# Side-chain swaps in an antibody Fv against a VRR-NUC domain-containing protein

The target was a VRR-NUC domain-containing protein from Thomasclavelia, possibly one domain of it.

Target sequence: MAWNSRTNNKPEKEIEDYLVERIIDLGGMCPKWISPGTKGVPDRIVLMPNSTICFVETKREKGGRISPMQEWRARQLKQYGFITFFINTKPQVDKLVASLMKGEIPDAV

Starting Fv, numbered sequentially along each chain: VH: EVQLVQSGAEVKKPGASVKVSCKASGYTFTRSFMHWVRQAPGQGLEWIGYIYPLVGATTYRRKFQGRVTMTADTSTSTVYMELSSLRSEDTAVYYCARQPLGRDRLGFLDYWGQGTLVTVSS VL: DVQVTQSPSSLSASVGDRVTITCRSSQSLLSLYGKNLLSWYLHKPGKAPQLLIYEASNRESGVPDRFSGSGSGTDFTLTISSLQPEDFATYYCQQGYKFLFTFGQGTKVEIK

All structures and outcomes here came from computation, and none was measured experimentally.

1. Heavy-chain Leu54Lys/Val55Asn was predicted to weaken binding greatly relative to the starting design. Leu54 had rested against target Arg22 and Val55 against target Asp94, but the variant could not be placed reliably. Lysine may have been repelled by the arginine, although the two swaps were not separated.

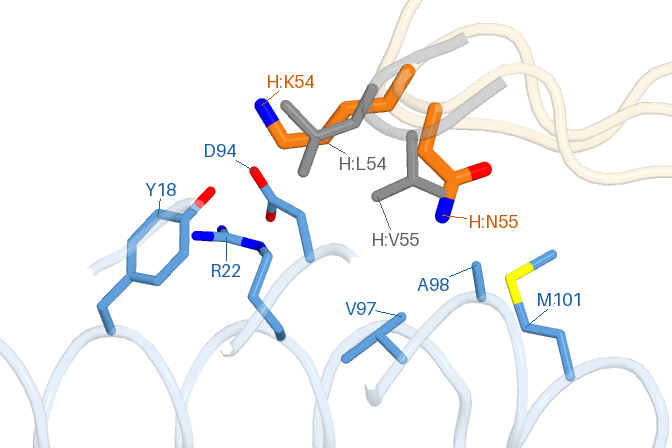
Heavy-chain Leu54Lys/Val55Asn near target Tyr18, Arg22 and Asp94, with old side chains in gray, new ones in orange and target residues in blue. Dashes in these pictures mark polar contacts in a single prediction; the text follows the consensus of the predictions, so the two can differ.

2. With heavy-chain Tyr52Glu, predicted affinity was far lower. The tyrosine had covered target Leu26, Val97 and Met101, and no dependable binding geometry emerged for the glutamate. A charged group probably suited this hydrophobic patch poorly, since burying it would cost its interactions with water.

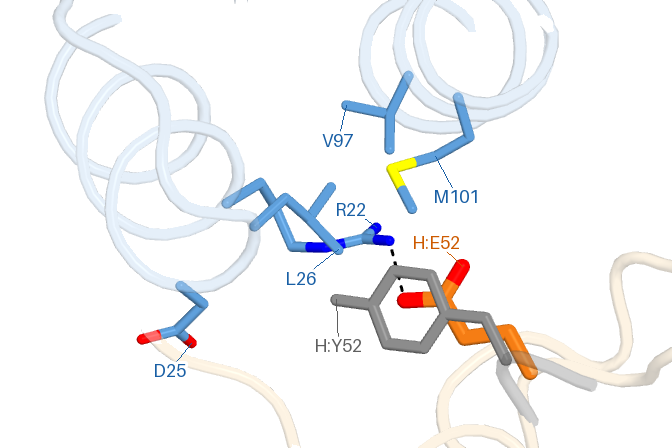
Heavy-chain Tyr52Glu with target Leu26, Val97 and Met101.

3. Heavy-chain Leu101Pro/Leu106Phe ranked far below the running best. Leu101 had touched target Asp25, and Leu106 had lain against target Leu26 and Gly27; their replacements' contacts were uncertain. Proline might have distorted CDR-H3, or phenylalanine might have crowded the site.

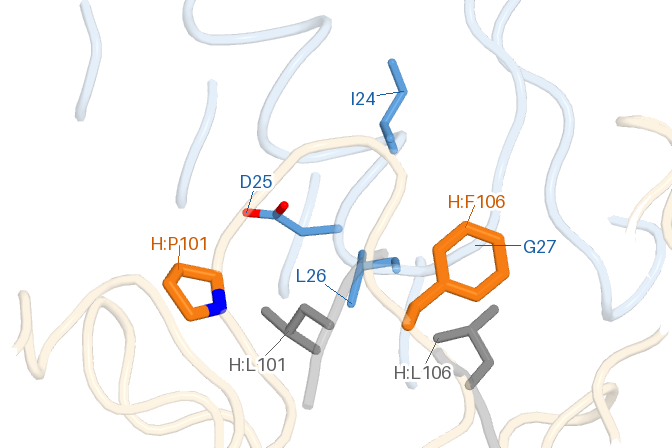
Heavy-chain Leu101Pro/Leu106Phe beside target Asp25, Leu26 and Gly27.

4. Heavy-chain Tyr52Asp was predicted to be severely damaging. No trustworthy model showed what replaced the ring's contacts with target Leu26, Val97 and Met101. Both acidic swaps had now fared alike, suggesting that this position needed a large, mostly nonpolar surface.

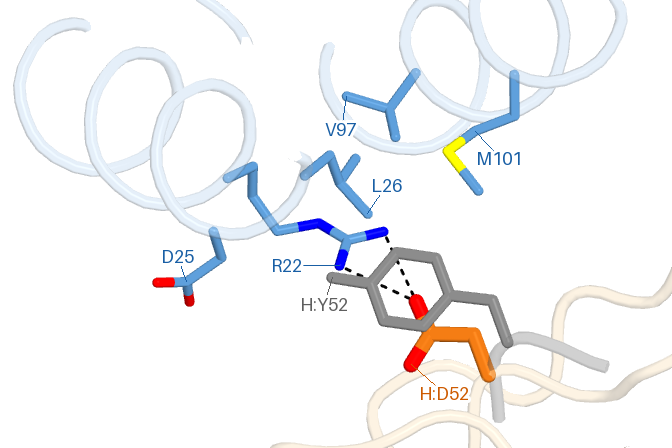
Heavy-chain Tyr52Asp with target Leu26, Val97 and Met101.

5. Pairing heavy-chain Phe33Tyr with light-chain Tyr33Ser made the modelled interaction much weaker. The phenylalanine had contacted target Leu26 and Met101, while the light-chain tyrosine had lain along target Gly27, Gly28 and Met29 and hydrogen-bonded to their backbone. The new arrangement was unresolved. A hydroxyl beside hydrophobic residues, the loss of the light-chain ring, or both could have been responsible.

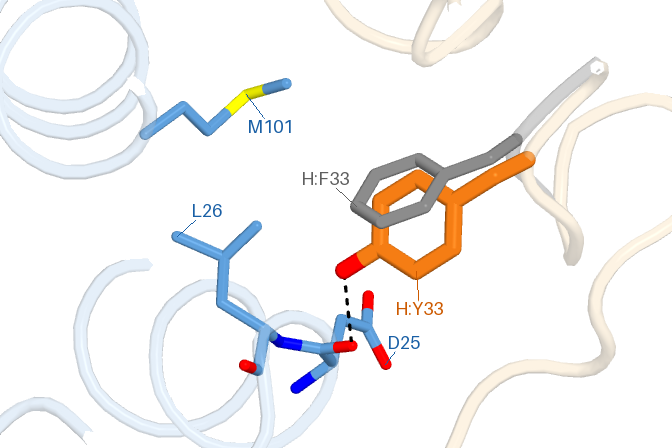
Heavy-chain Phe33Tyr near target Asp25, Leu26 and Met101.

6. Heavy-chain Leu101His lowered predicted affinity sharply. Leucine had leaned on target Asp25, and the histidine variant found no convincing fit. Histidine can pair with a carboxylate, so the old contact did not readily explain the loss; leucine's shape may have mattered more.

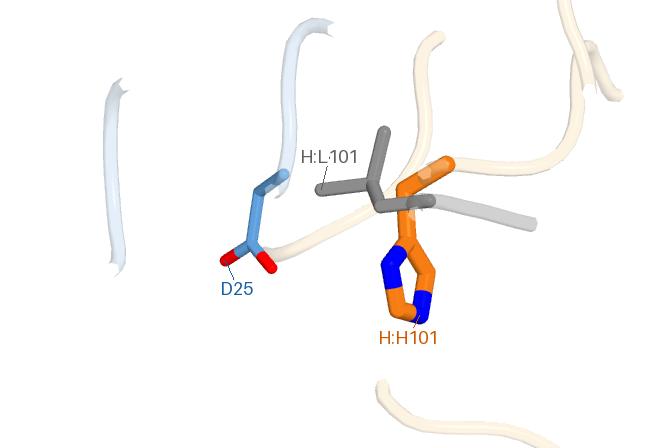
Heavy-chain Leu101His beside target Asp25.

7. Heavy-chain Val55Gln ranked far lower. Valine had sat against target Asp94, whereas glutamine could not be positioned with confidence. This single swap suggested that a compact, nonpolar side chain suited the spot despite its charged neighbour.

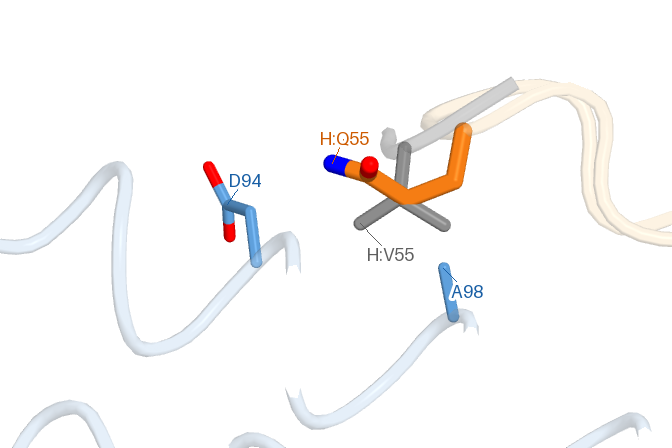
Heavy-chain Val55Gln with target Asp94 and Ala98.

8. Heavy-chain Val55Tyr with light-chain Lys98Thr was predicted to weaken binding markedly. Valine had met target Asp94, and the lysine had touched target Asn50 and hydrogen-bonded to target Ser51. The variant's placement was unreliable. Tyrosine may have been too bulky, but removing the lysine could also have contributed.

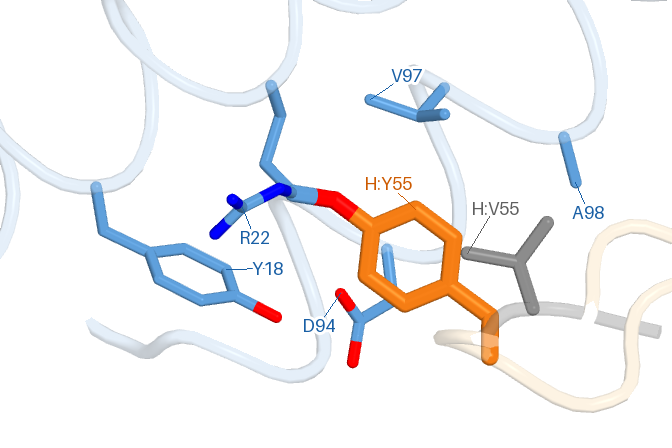
Heavy-chain Val55Tyr among target Tyr18, Arg22, Asp94, Val97 and Ala98.

9. The modelled interaction got far weaker with heavy-chain Arg31Ser/Val55Asp. Arg31 had formed a salt bridge with target Asp25 while lying near the like-charged target Arg22. No credible complex emerged, but losing that bridge and putting an acid beside target Asp94 plausibly outweighed any relief from arginine repulsion.

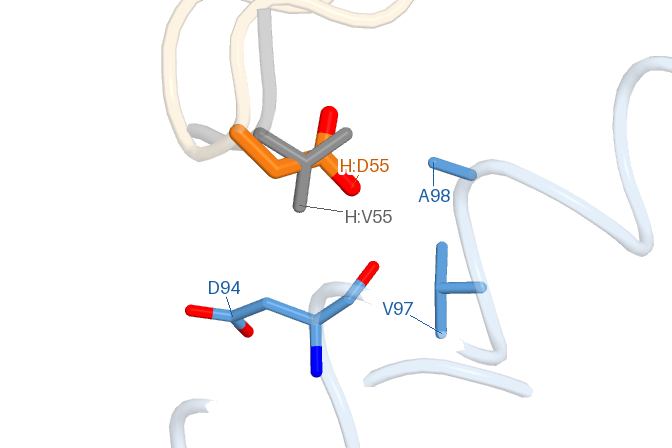
Heavy-chain Val55Asp, laid onto the earlier design's pose, with target Asp94, Val97 and Ala98.

10. Light-chain Tyr33Leu was predicted to be tolerated, ranking about level with the starting design, which remained the running best. Tyrosine's packing and backbone hydrogen bonds along target Gly27, Gly28 and Met29 gave way to a glancing contact with Gly27. Those bonds apparently added little overall, perhaps because water could satisfy the same groups.

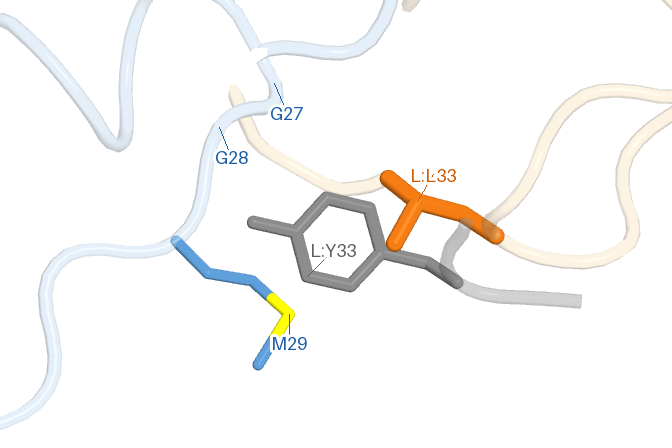
Light-chain Tyr33Leu alongside target Gly27, Gly28 and Met29.

11. Heavy-chain Gly102Tyr left predicted affinity about unchanged and was not kept. Glycine had made a backbone-to-backbone hydrogen bond with target Asp25, whereas tyrosine had no consistent partner. Light-chain Leu32 picked up target Met29, while light-chain Tyr33 lost that contact and its hydrogen bond to target Gly27. Heavy-chain Leu106 also lost touch with Gly27. The contacts did not clearly explain why these losses cost so little.

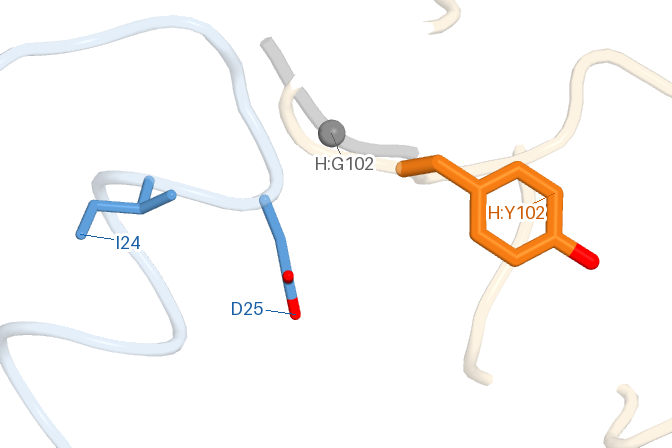
Heavy-chain Gly102Tyr near target Ile24 and Asp25.

12. Heavy-chain Ala57Val with light-chain Tyr97Leu was predicted to strengthen binding, and the variant became the running best. Like alanine, valine contacted target Ala98 and Met101, and neither light-chain residue engaged the target consistently. Contacts disappeared between heavy-chain Leu106 and target Gly27, light-chain Tyr33 and target Met29, and light-chain Lys98 and target Asn50. Valine may have covered the nonpolar helix face more fully, or leucine may have adjusted CDR-L3 indirectly; the round isolated neither.

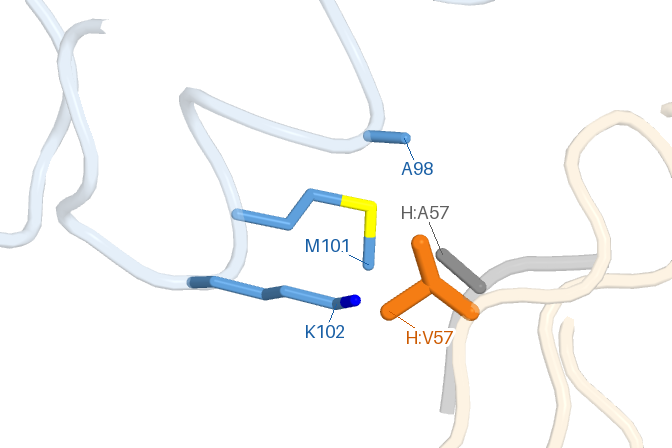
Heavy-chain Ala57Val with target Ala98, Met101 and Lys102.

13. Adding heavy-chain Phe33Ile raised predicted affinity further, and the swap was carried forward. Phenylalanine had pressed against target Leu26 and Met101, which isoleucine only grazed. Elsewhere, heavy-chain Val55 gained packing against target Val97, heavy-chain Leu106 against target Leu26, and light-chain Leu32 against target Met29. The smaller side chain may have let the surrounding loops settle closer while keeping the site hydrophobic.

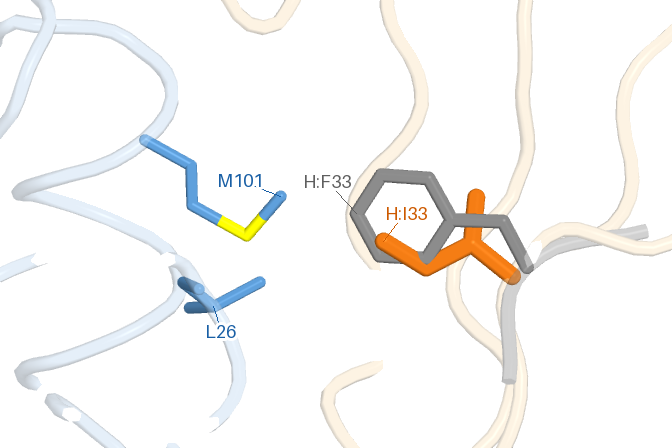
Heavy-chain Phe33Ile beside target Leu26 and Met101.

14. Heavy-chain Leu106Met ranked about the same as the running best and was not adopted. In this comparison, leucine reached both target Leu26 and Gly27, while methionine retained only Gly27. A flexible hydrophobic side chain of similar size seemed an adequate substitute.

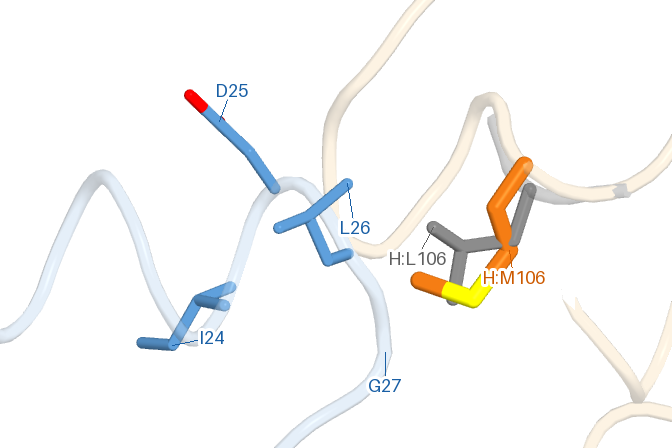
Heavy-chain Leu106Met near target Ile24, Asp25, Leu26 and Gly27.

15. Heavy-chain Arg103Ala was predicted to weaken binding, so arginine stayed. It had rested on target Ile24, which alanine scarcely reached. Heavy-chain Val55 also lost target Val97, and light-chain Phe99 lost target Pro49 and Asn50. Arginine's long side chain probably supplied packing that helped steady the wider interface.

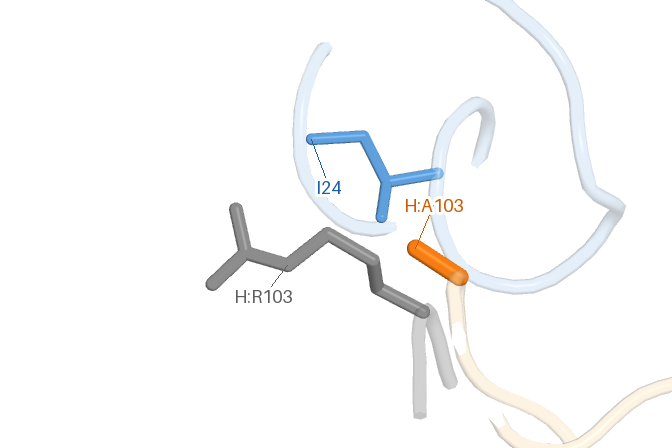
Heavy-chain Arg103Ala beside target Ile24.

The best design overall came from round 13 and carried heavy-chain Phe33Ile/Ala57Val and light-chain Tyr97Leu. It ranked far higher than the start, although its interface was predicted with only moderate confidence.

Final Fv: VH: EVQLVQSGAEVKKPGASVKVSCKASGYTFTRSIMHWVRQAPGQGLEWIGYIYPLVGVTTYRRKFQGRVTMTADTSTSTVYMELSSLRSEDTAVYYCARQPLGRDRLGFLDYWGQGTLVTVSS VL: DVQVTQSPSSLSASVGDRVTITCRSSQSLLSLYGKNLLSWYLHKPGKAPQLLIYEASNRESGVPDRFSGSGSGTDFTLTISSLQPEDFATYYCQQGLKFLFTFGQGTKVEIK

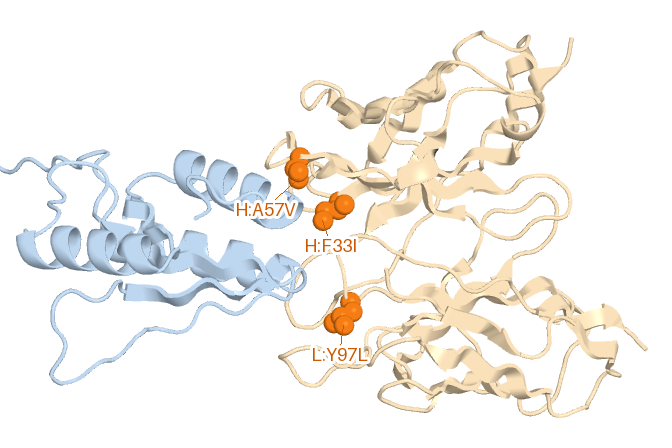
The whole final complex, with the target in pale blue, the binder in pale orange and side chains that differ from the start as orange spheres.

The predictions favored a binder that covered the hydrophobic patch around target Leu26 and Met101 with nonpolar side chains. In the final model, heavy-chain Tyr52 and light-chain Phe99 contacted both residues, heavy-chain Tyr50 met Met101, and heavy-chain Leu106 met Leu26. Beside them, isoleucine was preferred to phenylalanine at heavy-chain position 33. Compact valines at heavy-chain positions 55 and 57 lined the target helix from Asp94 to Lys102, though Val57 was assessed only together with light-chain Leu97.

Along target Ile24 to Gly27, the predictions favored heavy-chain Leu101, the long side chain of heavy-chain Arg103, and leucine or methionine at heavy-chain position 106. Heavy-chain Gly102 and light-chain Tyr33 each tolerated a replacement despite losing hydrogen bonds. The heavy-chain changes to avoid, by these predictions, were acids at 52, polar or bulky residues at 55, histidine at 101 and shortening to alanine at 103.